The target is Superoxide dismutase [Cu-Zn] from Streptomyces.

Target sequence: MTAEGGDGEIREQDMVAAGTFVRAVGAVAGAAALVMLTGGASGAREVTAAEGVGAASRAGDVRGGGVWMRAQGSFAPPNAFVPSSAVTYAMDRVPAAAGIEIGQHSDESGTAVWARLSGLVPNRAYGMHVHTSPCGADPKAAGPHYQHRAEGHADPANEVWLDFRTDGEGNGESWVLHDWSFREGGARSVVIHDEQGGAGDRLACFTVPFGSYGRG

Starting nanobody, numbered sequentially along the chain: QVQLVESGGGLVQAGGSLRLSCTASGYTSSSDQYAWYRQAPGKERELVAAITGNDRASYADSVKGRFTISRDNTKNTVSLQMDSLKPEDTAVYYCNAARLYMDSDRIEHFWGQGTQVTVSS

The two are predicted to dock like this:
């Protein structure tokens, strides 16, 4: 039971529990959103929510002052009958049912963000960045790139860039490490772009509950 | 395990250039992030430049436009070209590799021994 594909893929090298987490899968209507507050100086919590078909997120604190978050989703067009927190605006480049998983770990030394994607166009370069607002039917709903310092230009040191290239099976991965933390409530989504770098049309968006470490 | 060995440090006049090199050996991965850090006497270690597995470079404000990080995965090397050097750039420079284990949400860091850079006025 504990040795199979639980929360994402169970591998023994990933047995370091960053808090206790459970997977919430399936259509637990309205009752899937459960806020559990565990005592602690940081107001520790673990949240599992059903976010439409094929989407889930988890977050928590660990002793020692770190926070973690994982979210996974399956892309659907914005007018889909069953809504999804993962929205594709360009099904020829981000097909419906393509998968995305986003992870975050933040502590006193900074923030790591990673992404895992599947079912995309094979052997293709994509841009990807953290954005300030949740996704909507309009690609602009996600707002601008998240910036650590307010600036008038894109800068990978000041933003969270997760550009990636897919392999021959349409799978991609990316990660980045920064020595700073998200402001509370400031990072709300990840947007896939048609080009790598700071430009490119918005192809898809995934609403993600990024956490902040300390006071943000 | 990844082992990192720096080279290219030394003494240089202000305005001059140096090229640091870091050779990685052992179980390397193209997805590892590499970075250069520096530590001056009496100061905290600071990030200077980083380069991701997708060759995305980023720089501290104090070195933008003067320093260039690059990596060559065929030679397992990471380089820092340092131009227009200033006395404030005097520090021990450390090569760092960071490896993310996504399924366990852990980051492992590997450090070189450091190489001294001294910029005289």
């Amino acid at each position: 039971m504990t040795a199979e594909g639980g929360d994402g893929e169970i591998r023994e090298q990933d047995m370091v529990a960053a808090g206790t987490f459970v997977r919430a899968v399936g259509a637990v209507a309205g009752a899937a959103a459960l806020v559990m507050l565990t005592g602690g100086a940081s107001g520790a919590r673990e949240v599992t929510a059903a976010e439409g078909v094929g989407a889930a997120s988890r977050a928590g604190d660990v002793r020692g002052g770190g926070v973690w978050m994982r979210a996974q989703g399956s892309f659907a067009p914005p007018n889909a009958f069953v809504p999804s927190s993962a929205v594709t605006y360009a099904m020829d480049r981000v097909p419906a049912a393509a998968g995305i998983e986003i992870g975050q770990h933040s502590d006193e030394s900074g923030t790591a963000v990673w992404a895992r994607l599947s079912g995309l166009v094979p052997n293709r370069a994509y841009g990807m960045h953290v954005h300030t607002s949740p996704c909507g039917a309009d690609p602009k709903a996600a707002g601008p790139h998240y910036q650590h310092r307010a600036e008038g230009h894109a800068d990978p040191a000041n933003e969270v860039w997760l550009d990636f290239r897919t392999d021959g099976e349409g799978n991609g991965e990316s990660w980045v490490l920064h020595d700073w933390s998200f402001r509370e409530g400031g990072a709300r989504s990840v947007v896939i772009h048609d080009e790598q770098g700071g430009a490119g049309d918005r192809l898809a968006c995934f609403t993600v509950p990024f956490g902040s470490y300390g006071r943000g | 395990q990844v082992q990192l060995v720096e080279s290219g440090g030394g003494l240089v006049q202000a305005g001059g250039s140096l090229r640091l090199s870091c050779t990685a050996s052992g179980y390397t991965s193209s997805s590892d992030q590499y970075a250069w850090y520096r530590q001056a006497p009496g100061k905290e270690r600071e990030l200077v430049a980083a380069i991701t597995g997708n060759d995305r470079a980023s720089y501290a404000d104090s070195v933008k436009g003067r320093f260039t990080i690059s990596r060559d995965n065929t030679k397992n090397t990471v380089s820092l070209q340092m131009d227009s050097l200033k006395p404030e750039d005097t520090a021990v420079y450390y090569c760092n590799a960071a490896r993310l284990y996504m399924d366990s949400d852990r980051i492992e860091h590997f450090w070189g021994q450091g190489t001294q850079v001294t910029v005289s006025s």

Every structure here is computed, and every gain or loss in binding is an estimate rather than a measurement.

The first variant combines Arg56Tyr, Ser104Thr and Ile107Val, and it is flagged as a predicted affinity gain. In the binder's CDR2, Arg56 lies against the target's Pro156 and Trp161 and forms a salt bridge with Asp163. Tyrosine trades that bridge for a hydrogen bond and packs against all three residues, a fuller fit that may explain the gain. In CDR3, position 107 moves from the target's Ala112 to Trp175 as the pose shifts, while 104 stays peripheral. All three mutations carry forward into the incumbent, the best design so far.

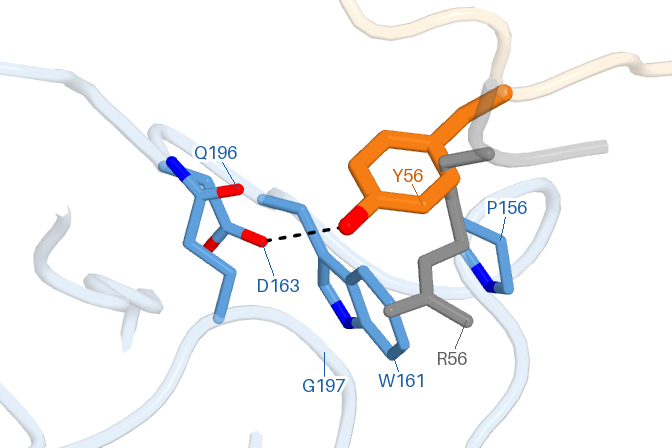
Arg56Tyr beside Pro156, Trp161 and Asp163, with the old side chain gray, the new one orange and target residues blue. Only one of the repeated predictions is pictured each time, with dashes for its possible hydrogen bonds; the text follows the consensus of the predictions, so the two can differ.

Introduce Thr28Ala, Gln33Arg and Met102Val, and what you get is a steep decline in predicted binding. The variant has no reliable placement, so only the old contacts offer clues. Thr28 has no stable partner, but CDR1's Gln33 rests on the target's Trp175 and hydrogen-bonds to the Leu177 backbone. CDR3's Met102 reaches the target's Trp114, Arg116 and Glu173, a span that valine may be too short to cover.

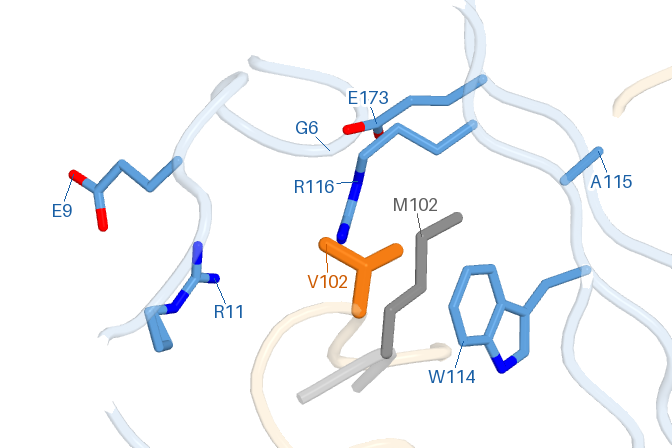
Met102Val near the target's Trp114, Arg116 and Glu173, with the variant laid onto the incumbent's pose.

Next is the binder carrying Thr28Phe, Asn54Leu and Arg99Lys, which is predicted to bind far less well than the incumbent. Positions 28 and 99 contribute little contact before or after. The clearest change is in CDR2, where Asn54 hydrogen-bonds to the backbone of the target's Asp163. Leucine can only lean against that residue, so the lost polar anchor is a plausible cause.

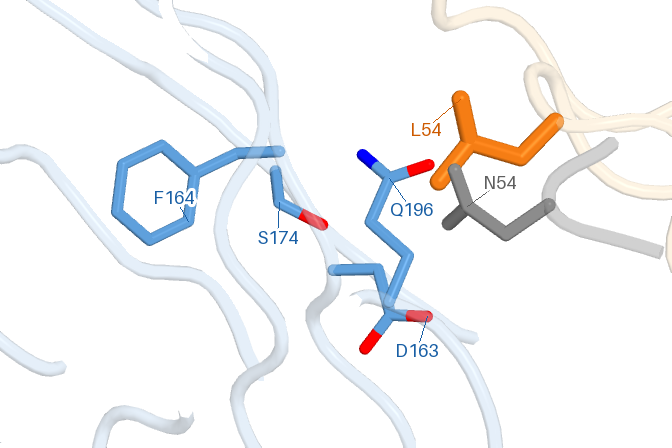
Asn54Leu beside the target's Asp163 and Phe164.

With Asn54Ser, Tyr56Trp and Asp103Glu, the modeled complex seems more loosely bound. Ser54 preserves the bond to the target's Asp163 backbone, and Glu103 adds a salt bridge to its Arg116. Trp56 also bonds to Asp163, but leaves Pro156 and extends toward Gln196 and Gly197. The larger ring may fit this patch less well, and the added charge pair does not rescue the combination.

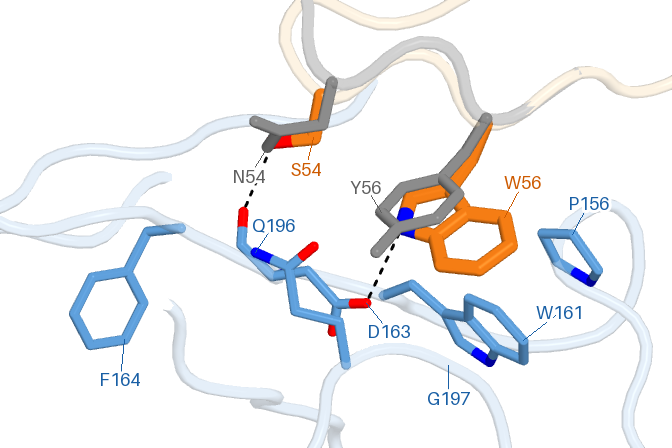
Tyr56Trp and Asn54Ser around the target's Pro156, Trp161 and Asp163, with the incumbent laid onto the new pose.

The modeling suggests that Tyr27His, Arg99Pro and Asp105Tyr together loosen binding greatly. No dependable pose emerges. Tyr27 and Arg99 make little or no contact in the incumbent, whereas CDR3's Asp105 pairs with the target's Arg70 and hydrogen-bonds to Trp114. Tyrosine could crowd that spot, or proline at 99 could distort the loop.

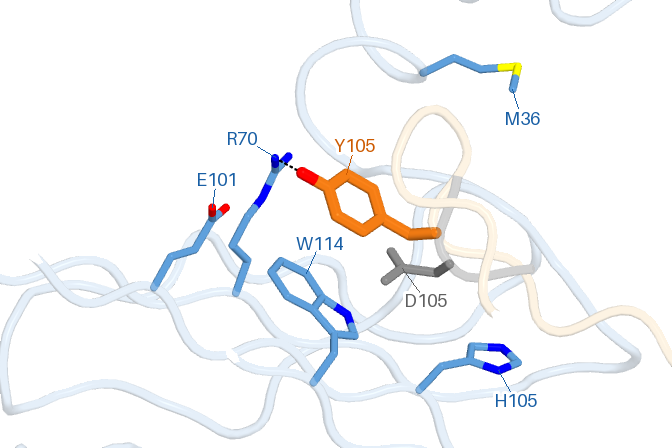
Asp105Tyr near the target's Arg70, His105 and Trp114.

The pairing of Ala57Tyr and Ala98Val is flagged as a large predicted affinity loss. Tyr57 loses alanine's light touch on the target's Ala157. Val98, at the start of CDR3, presses on the target's Trp175 and Leu177, which alanine only grazes. That sounds useful, but the binder adopts a different pose, perhaps because the incumbent's arrangement has no room for the added bulk.

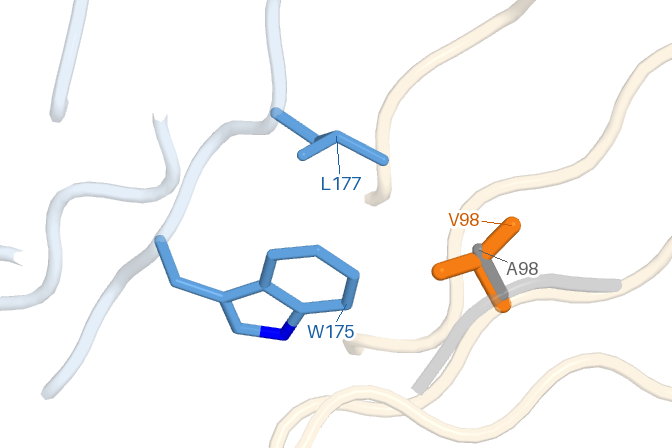
Ala98Val beside the target's Trp175 and Leu177, with the incumbent laid onto the new pose.

Introduce Ser29Val and Gln33Tyr in CDR1, and predicted binding declines. Position 29 has no lasting contact either way. Tyr33 lies along the target's Trp175, Val176 and Leu177 and bonds to the backbone at both ends of that stretch, engaging more of it than glutamine does. These contacts do not explain the loss, though they come with a different overall pose.

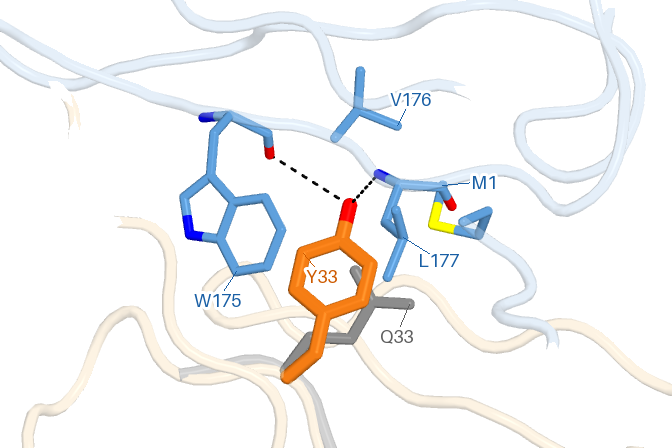
Gln33Tyr along the target's Trp175, Val176 and Leu177, with the incumbent laid onto the new pose.

Now the binder carries Thr28Val, Met102Asp and Asp105Tyr, and its predicted binding falls far short of the incumbent's. Asp102 gives up methionine's packing and its backbone bond to the target's Arg70, and puts a negative charge near the target's Glu173. That repulsion and lost packing probably both hurt. In the changed pose, Tyr105 swaps aspartate's salt bridge for packing on the target's Trp68, Arg70 and Trp114 and a bond to Glu101. Val28 stays out of the interface.

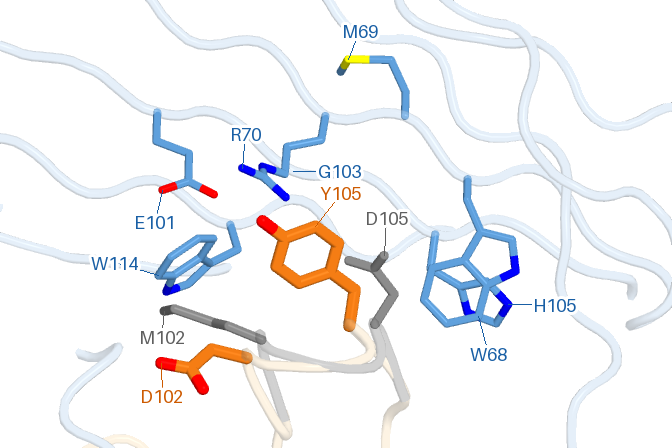
Asp105Tyr and Met102Asp near the target's Trp68, Arg70 and Trp114, with the incumbent laid onto the new pose.

With Tyr56Phe and His109Gln, the predicted complex seems less tightly bound. Position 109 only skims the target's Leu177 in either form. Phe56 loses the hydrogen bond to the target's Asp163 and, perhaps more importantly, tyrosine's packing across Pro156, Trp161 and Asp163. The shifted pose gives the binder's Asn54 and Ser58 new contacts, but also brings its Asp61 near the target's like-charged Glu151.

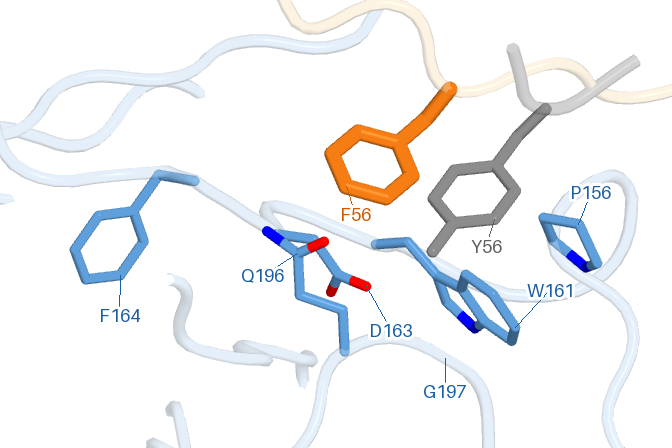
Tyr56Phe beside the target's Pro156, Trp161 and Asp163.

The modeling suggests that Arg99Leu with Val107Thr weakens binding sharply. The binder's position becomes uncertain. Threonine is about the size of valine, but would offer a hydroxyl to the target's Trp175 in place of a methyl group, a likely poorer match. Arg99 hardly meets the target, so any role it has may lie in supporting CDR3.

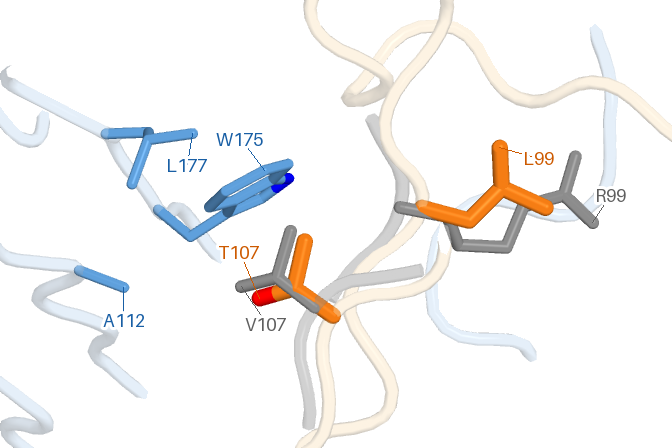
Val107Thr and Arg99Leu near the target's Trp175 and Leu177, with the variant laid onto the incumbent's pose.

The set of Ala57Pro, Thr104Val and Asp105Gly is flagged as a predicted affinity gain. Positions 57 and 104 remain at the fringe. Gly105 surrenders aspartate's salt bridge to the target's Arg70 and its bond to Trp114, and only brushes the target's Trp68, His105 and Trp114. Contacts alone do not account for the gain. Glycine may let CDR3 settle more comfortably, or proline may stiffen CDR2. This variant becomes the incumbent.

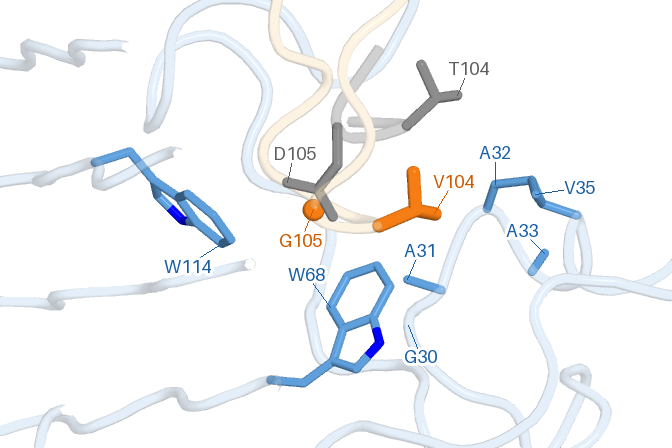
Asp105Gly and Thr104Val near the target's Trp68 and Trp114.

Introduce Asn54Ala, Tyr56Phe and Asp103Glu, and the result is a large drop in predicted binding. In a different pose, Glu103 forms salt bridges with the target's Arg70 and Arg116, where aspartate reaches only Arg116. Ala54 and Phe56, however, both lose their hydrogen bonds to the target's Asp163, and the ring packs on Pro156, Trp161 and Gly197 without covering Asp163. Letting go of that residue may outweigh the extra bridge.

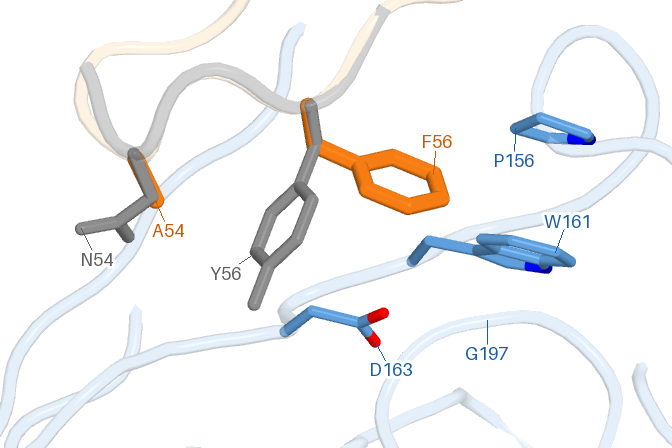
Tyr56Phe and Asn54Ala around the target's Pro156, Trp161 and Asp163, with the incumbent laid onto the new pose.

Here the binder carries Tyr56Val and Val104Thr, and it outperforms the incumbent in predicted binding. Val56 still packs on the target's Pro156, Trp161 and Asp163, so tyrosine's hydrogen bond appears dispensable. As the pose shifts, the binder's Asn54 gains packing on Asp163 and Phe164 and a bond to the Glu173 backbone, possibly because its neighbor is smaller. The binder's Asp103 loses its bridge to Arg116, Leu47 leaves the target's Asp179, and Thr104 remains marginal. Both mutations are kept.

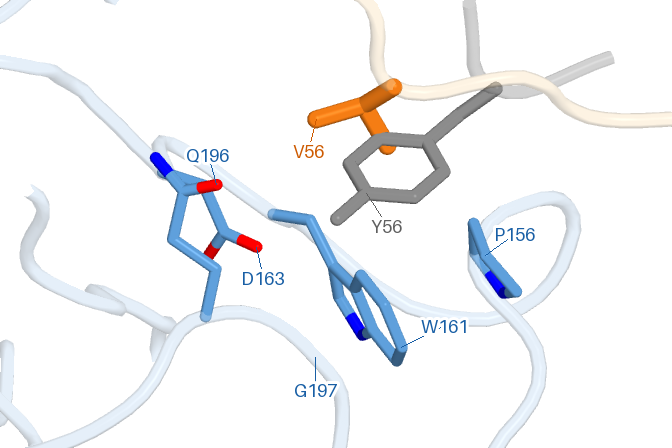
Tyr56Val beside the target's Pro156, Trp161 and Asp163.

With Tyr59Trp, Arg99Gly and Asp103Gly, the modeled complex seems more loosely bound. All three positions make only glancing contact before and after, and the binder's Tyr101 even gains packing on the target's Arg11. The contacts leave the loss unexplained, although two more glycines could make CDR3 too flexible.

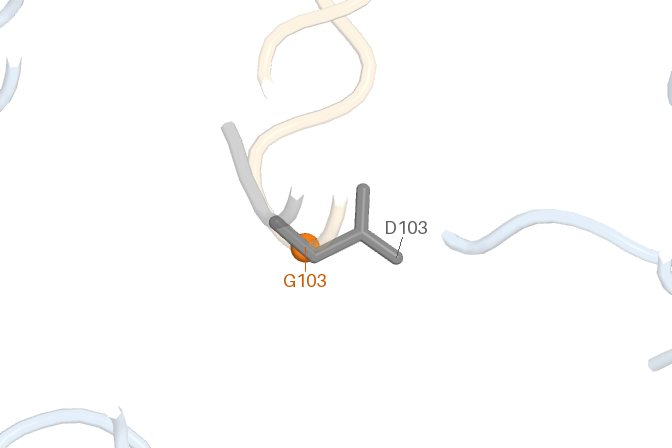
Asp103Gly, with the incumbent laid onto the new pose and no target residue close enough to draw.

The modeled complex suggests that Asn54Gly, Gly105Ser and Val107Thr loosen binding relative to the incumbent. The pose changes, and Gly54 exchanges asparagine's contacts with the target's Asp163, Phe164 and Glu173 for a backbone bond to Gln196. Ser105 packs on the target's Trp68 and His105 but loses glycine's backbone bond to that histidine. Thr107 keeps the target's Trp175 and loses Leu177. Any of these could contribute.

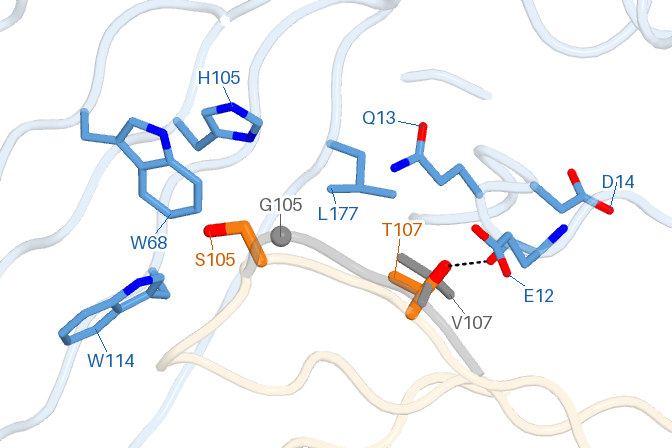
Val107Thr and Gly105Ser near the target's Trp68, His105 and Leu177, with the incumbent laid onto the new pose.

The best design overall carries Arg56Val, Ala57Pro, Ser104Thr, Asp105Gly and Ile107Val relative to the start. It is predicted to bind far better, with a confidently modeled interface.

Final sequence: QVQLVESGGGLVQAGGSLRLSCTASGYTSSSDQYAWYRQAPGKERELVAAITGNDVPSYADSVKGRFTISRDNTKNTVSLQMDSLKPEDTAVYYCNAARLYMDTGRVEHFWGQGTQVTVSS

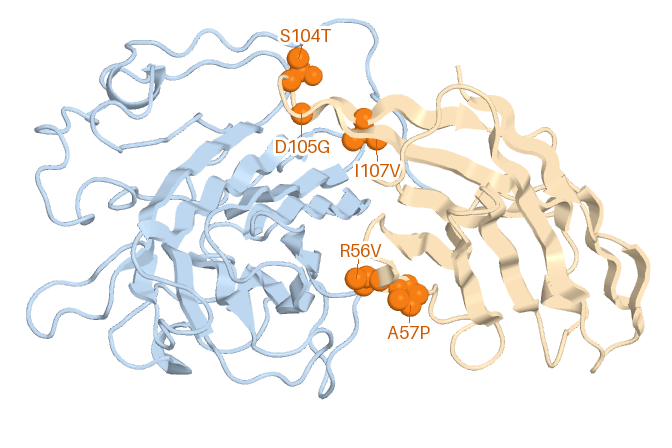
The final complex, with the target pale blue, the binder pale orange and side chains that differ from the start as orange spheres.

Because every variant changes several residues, preferences at single positions are inferences. The predictions favor a binder that surrounds the target's Trp175 with modest side chains: Gln33, which also bonds to the Leu177 backbone, and nonpolar Ala98, Leu100 and Val107. The binder's Ser31 adds a backbone bond to the same tryptophan. Position 102 suits a long, uncharged side chain such as methionine across the target's Trp114 and Arg116, and glycine does best at 105.

In CDR2, the predictions favor asparagine at 54 for bonding to the target's backbone, and a residue at 56 that covers Pro156, Trp161 and Asp163 together, as compact valine does. The binder's Ser58 rests on the target's Pro156 and Ala157, while framework residues Asp61 and Lys64 pair with Arg149 and Asp155.

The combinations that fare poorly argue against replacing Asn54, putting phenylalanine or tryptophan at 56, adding bulk at 33, 98 or 105, placing an acid at 102 or making 107 polar. Every variant that replaces Arg99 also loses, despite its scant contact. On this target, the predictions appear to reward a close fit more than extra salt bridges or larger side chains.